Q: What stands out at this site?

A: A proline in a loop near the target's C terminus, flanked by valine, phenylalanine and leucine. The target is a bacterial sugar fermentation stimulation protein homolog. Structures and binding outcomes here are all computed, with no experiment behind them.

Q: The target's sequence is: MKLSPALIEGKLLRRYKRFLADVALPGGEIMTIHCPNTGSMKNCWEENTPCWYSDSGNPKRKYRHTLEITTTPEGAKAGVNTGRANHLVEEAITSGVVVELQGYDALRREVKYGEENSRIDILLEGDAGACYVEVKNVTLAEGARGMFPDAVSTRGTKHLRELEKLAKSGVRAVLFYCVQHDQIATVEAAADIDPAYAEALTQALKSGVEVIAYRAKLDAEEICLIEPVPFLPAQ

The starting minibinder is: MSEESKRLVREIRELFVEALELVRENGVDPPTSLGRKVYVYVDPKDPESLRRLLEVYREYYREVRERVRRKRR

How do they fit together?

A: No reliable pose is predicted at the start. The binder has 73 residues, so any higher residue number belongs to the target. All mutations are in the binder.

Q: What does Arg13Leu + Tyr60Phe do, in the first and third helices?

A: Predicted affinity is lower. The pair removes a charge and a hydroxyl, but neither design docks convincingly, so contacts cannot explain the drop. The starting design stays.

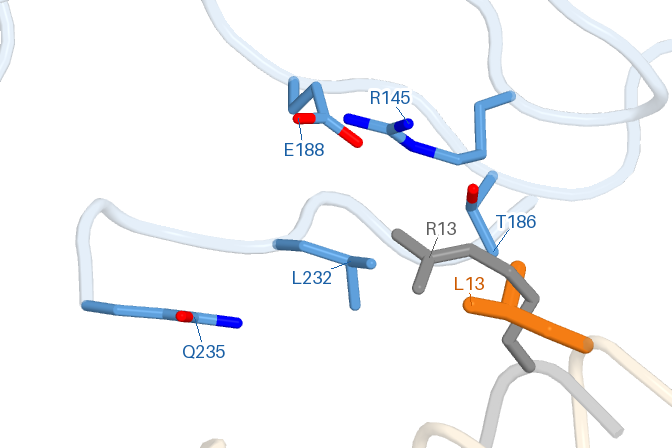
Arg13Leu near the target's Arg145, Thr186 and Glu188, with the old side chain gray, the new one orange and target residues blue. Dashes in these pictures mark polar contacts in a single prediction; the discussion ignores those that don't recur across predictions.

Q: And Tyr57Phe, in the third helix?

A: It is expected to help, and becomes the best design so far. A credible pose appears, with Phe57 against the target's Pro230. Aromatic rings pair well with proline, though tyrosine has one too, so why losing the hydroxyl helps is unclear.

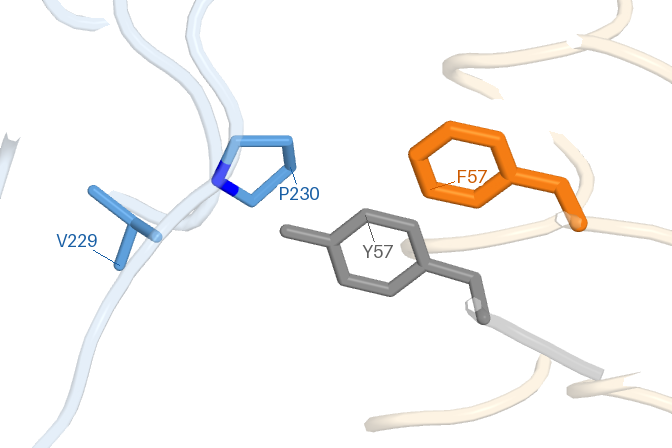
Tyr57Phe beside the target's Val229 and Pro230.

Q: What about Arg36Tyr + Val56Pro, in the second and third helices?

A: This is a poorer predicted binder, so it is dropped. Arg36 grazes the target's Val99 and Glu100, whereas Tyr36 holds no lasting contact. Position 56 makes none either way, but proline may disturb its helix.

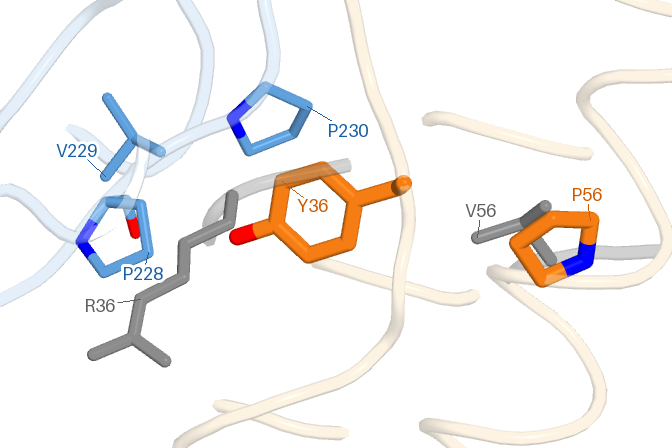
Arg36Tyr + Val56Pro with the target's Pro228, Val229 and Pro230, the old binder overlaid on the new pose.

Q: How does Leu20Pro + Val38Glu fare, in the first and second helices?

A: It is predicted to weaken binding greatly and is discarded. Leu20 rests on the target's Ala185 and Val38 on Pro230; after the change, no dependable pose remains. A helix-breaking proline or a charge against a nonpolar ring could each be responsible.

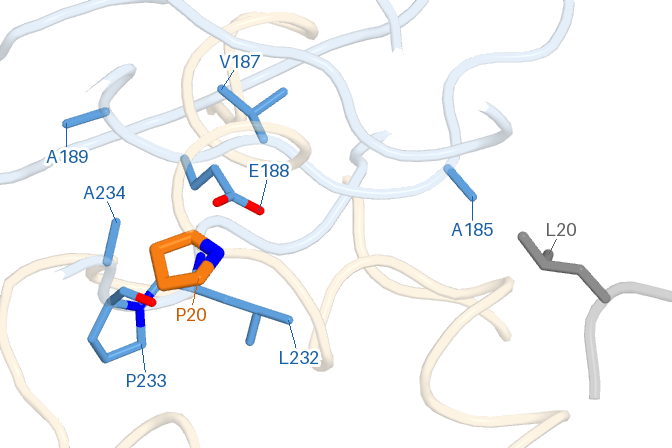
Leu20Pro near the target's Ala185, the variant overlaid on the earlier design's pose.

Q: What happens with Arg36Lys + Phe57Tyr?

A: Predicted affinity is much lower, so Arg36 and Phe57 stay. The pose becomes uncertain, taking with it the ring's contact with Pro230 and the light touch on Val99 and Glu100. This echoes the starting design, which also has Tyr57, but Lys36 may contribute.

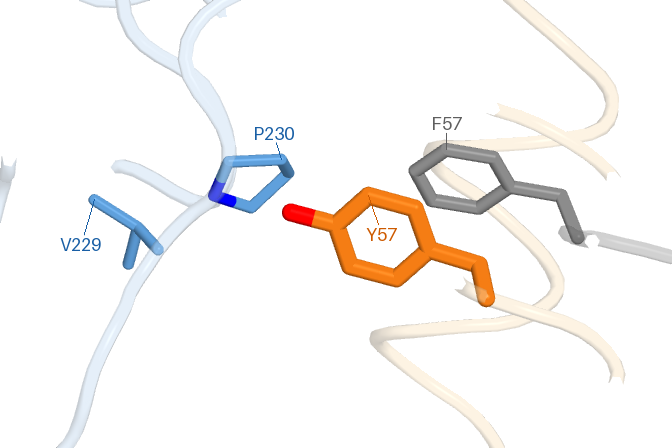
Phe57Tyr next to the target's Val229 and Pro230.

Q: And Val38Leu + Tyr41His, in the second helix and the loop after it?

A: The pair is expected to hurt and is not kept. Val38 lies against Pro230 and Tyr41 against the target's helical Leu205 and Lys206, while the variant has no trustworthy pose. Leucine may crowd the proline, or the smaller, more polar histidine may cover Leu205 less well.

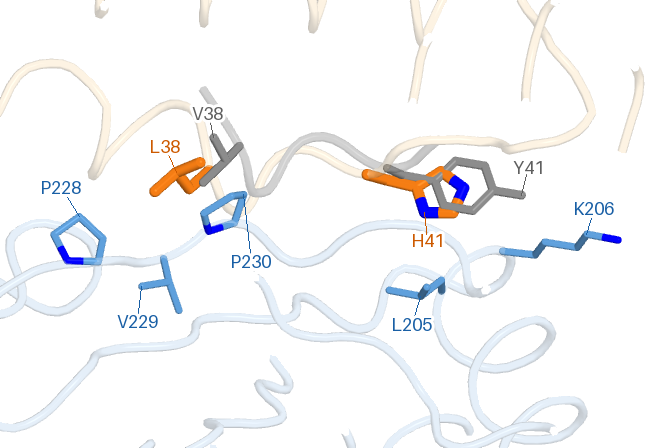
Val38Leu + Tyr41His with the target's Leu205, Lys206 and Pro230.

Q: What does Phe16Met, in the first helix, do as part of Phe16Met + Arg36Tyr?

A: Together they are computed to be favorable, and both carry forward. Phe16 contacts Ala185 and Pro230, and Met16 keeps only Pro230. Tyr36 just brushes Glu100. Elsewhere, Arg13 trades Leu232 for Thr186, Leu20 reaches Gln183 and Pro30 meets Glu227. Flexible methionine may let the helix settle differently, but neither mutation is tested alone.

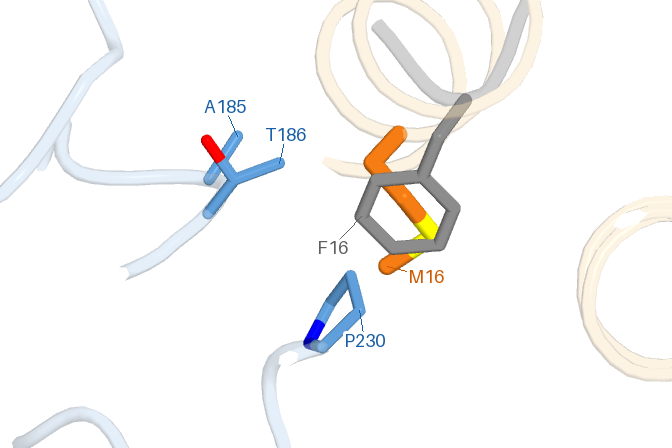
Phe16Met among the target's Ala185, Thr186 and Pro230.

Q: What about Lys37Ala, in the second helix?

A: Predicted affinity is essentially unchanged, and Lys37 stays. Neither side chain engages the target consistently, which may explain the tolerance. Arg13 gains a hydrogen bond to Gln235 without evident benefit.

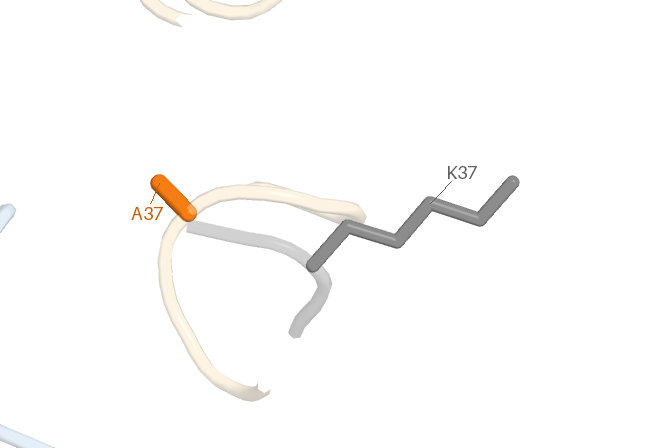
Lys37Ala, the old binder overlaid on the new pose, with no target residue close enough to draw.

Q: How does Leu20Val + Phe57Tyr turn out?

A: It is a far better predicted binder and becomes the best design so far. Leu20 contacts Gln183, while Val20 adds Ala185 and Arg215. Position 57 stays on Pro230. Along the first helix, Val9 gains Leu232, Met16 gains Val229 and Val23 gains Glu227. The shorter valine plausibly lets the helix lie closer, though the mutations come together. Tyr57 evidently can work in this setting.

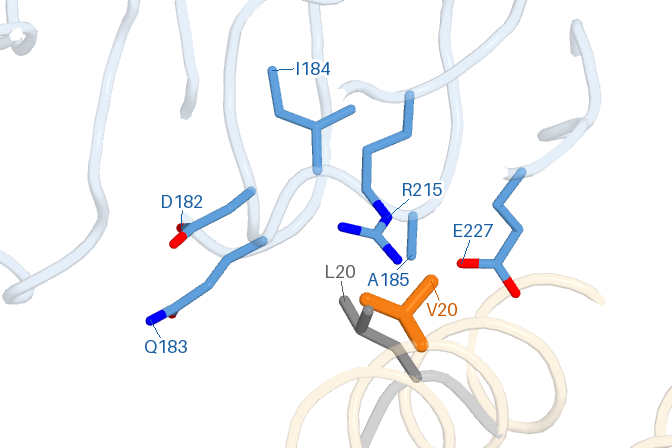
Leu20Val near the target's Gln183, Ala185 and Arg215.

Q: And Tyr36Leu + Tyr57Arg?

A: This is computed to be highly unfavorable and is set aside. Tyr36's faint contact with Val99 and Glu100 disappears, position 57 leaves Pro230, and the binder docks differently. Replacing a flat ring with a flexible, charged chain is the likelier cause, although it is not isolated.

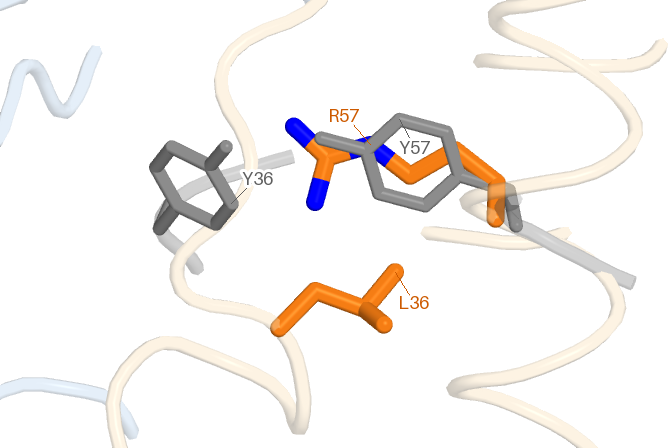
Tyr36Leu + Tyr57Arg, the old binder overlaid on the new pose, with no target residue in drawing range.

Q: What comes of Val17Ala + Val20Leu, both in the first helix?

A: It is expected to hurt badly, so both valines stay. Position 17 skims Ala144 and Ala185 either way. Leu20 keeps Gln183 and Ala185 but loses Arg215. Met16 swaps Val229 for Thr186, Arg13 leaves Thr186, and Val23 leaves Glu227. The helix seems to sit less snugly.

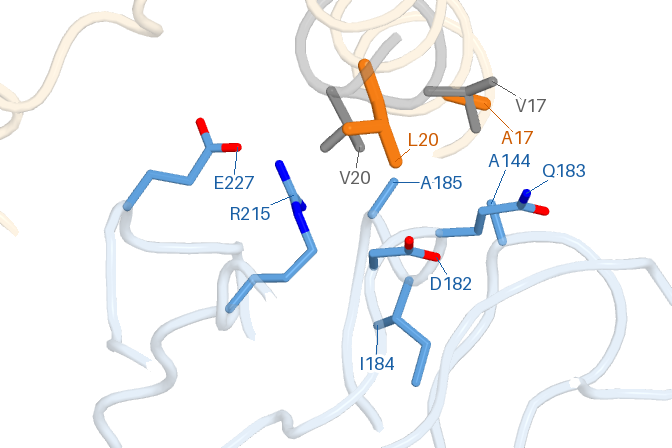
Val17Ala + Val20Leu with the target's Ala144, Gln183, Ala185 and Arg215.

Q: What does Met16His do?

A: It is predicted to weaken binding sharply, and Met16 is retained. Methionine lies across Ala185, Val229 and Pro230. Histidine gives up Pro230 while hydrogen bonding to Glu227 and the backbone of Ala185. Arg13 gains a hydrogen bond to Thr186 and Leu34 meets Pro228, but Ile12 loses Leu232, and Val20 loses Gln183 and Ala185. The new bonds apparently cannot repay the lost packing and the cost of burying a polar ring.

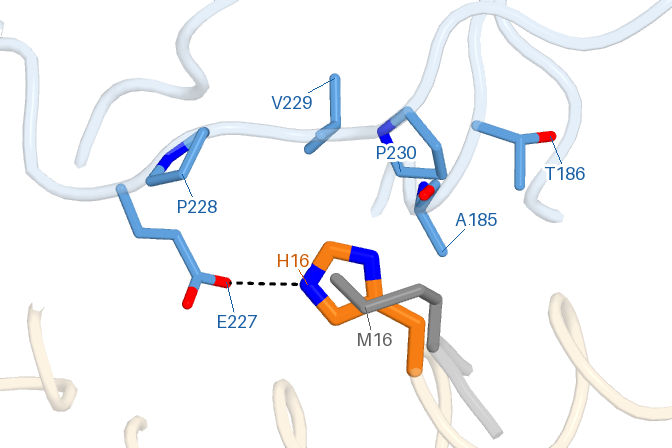
Met16His among the target's Ala185, Glu227, Val229 and Pro230.

Q: And Val17Ala alone?

A: Predicted affinity is lower, so Val17 remains. Its own light contacts persist, and Arg13 gains Gln235 and Tyr36 gains Pro228. However, Arg13, Met16 and Val23 lose the same partners as in the earlier double mutant, suggesting that Val17 helps position the helix. That double mutant's larger drop implies that Leu20 carries its own cost.

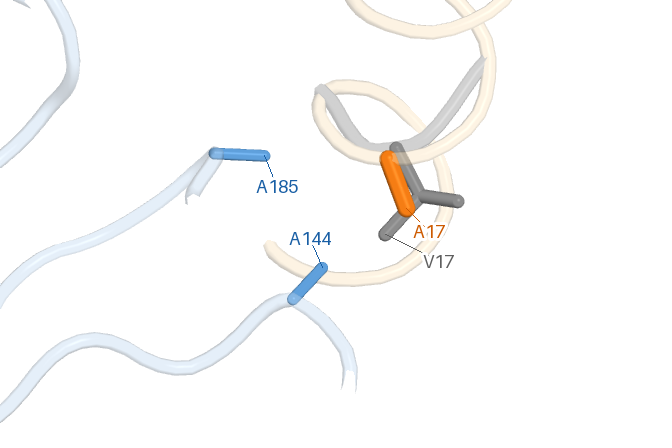
Val17Ala beside the target's Ala144 and Ala185.

Q: What about Leu34Ala + Tyr57Phe, with position 34 in the loop before the second helix?

A: Predicted binding is about level, and the best design so far stands. Ala34 grazes Val99, where leucine has no stable contact. Phe57 keeps Pro230 and adds Val229, while Val9 loses Leu232. Either ring seems acceptable here, unless the two mutations offset each other.

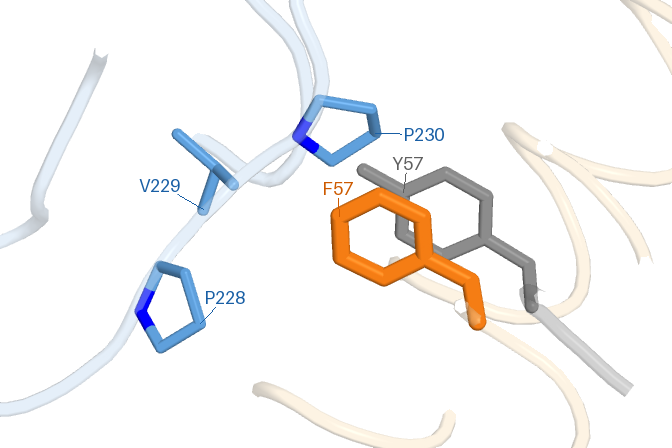
Tyr57Phe with the target's Pro228, Val229 and Pro230.

Q: And Pro31Lys + Tyr57Thr, with position 31 in that same loop?

A: This is a much poorer predicted binder and is dropped. Pro31 lightly touches Pro228, whereas Lys31 lies on Val97, and Thr57 loses Pro230. The pose shifts: new contacts form, including Val20 with Pro230, but Val9 and Ile12 both leave Leu232. Threonine may be too short to replace the ring, and losing proline may loosen the loop.

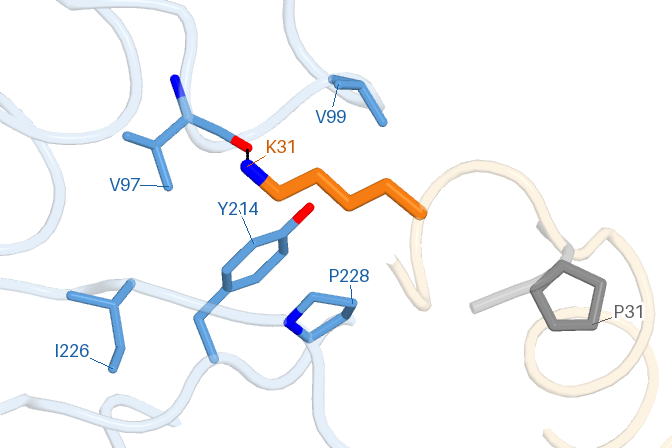
Pro31Lys near the target's Val97 and Pro228, the old binder overlaid on the new pose.

Q: Which design is best overall?

A: The one carrying Phe16Met + Leu20Val + Arg36Tyr, with Tyr57 restored. It is a far better predicted binder than the start, with a confidently modelled interface.

Its sequence is: MSEESKRLVREIRELMVEAVELVRENGVDPPTSLGYKVYVYVDPKDPESLRRLLEVYREYYREVRERVRRKRR

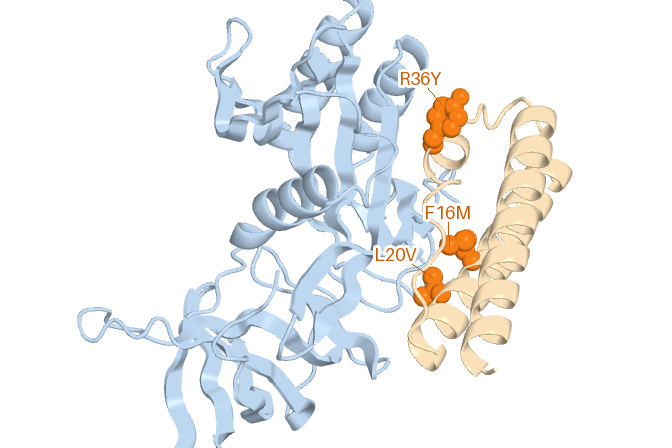
The final complex, target pale blue and binder pale orange, with side chains that differ from the start as orange spheres.

Q: What does this target want from a binder?

A: The predictions favor nonpolar cover over the target's loop from Val229 to Pro233. That means flexible methionine at binder position 16 and an aromatic ring at 57, both on Pro230, with Val9 and Ile12 on Leu232, and Pro44 and Leu50 on Pro233. Compact Val20 suits Gln183, Ala185 and Arg215, with Val17 apparently steadying the helix.

Around that core, Tyr41 covers Leu205 and Lys206, and Arg13 forms a salt bridge with Glu188 despite the nearby Arg145. Tyr60 hydrogen bonds to Glu227, and Arg24 to the backbone of Asp182. None of these is tested alone.

The predictions disfavor histidine at 16 and alanine at 17. On the evidence of paired mutations, they also argue against leucine at 20, arginine or threonine at 57, and proline within the helices.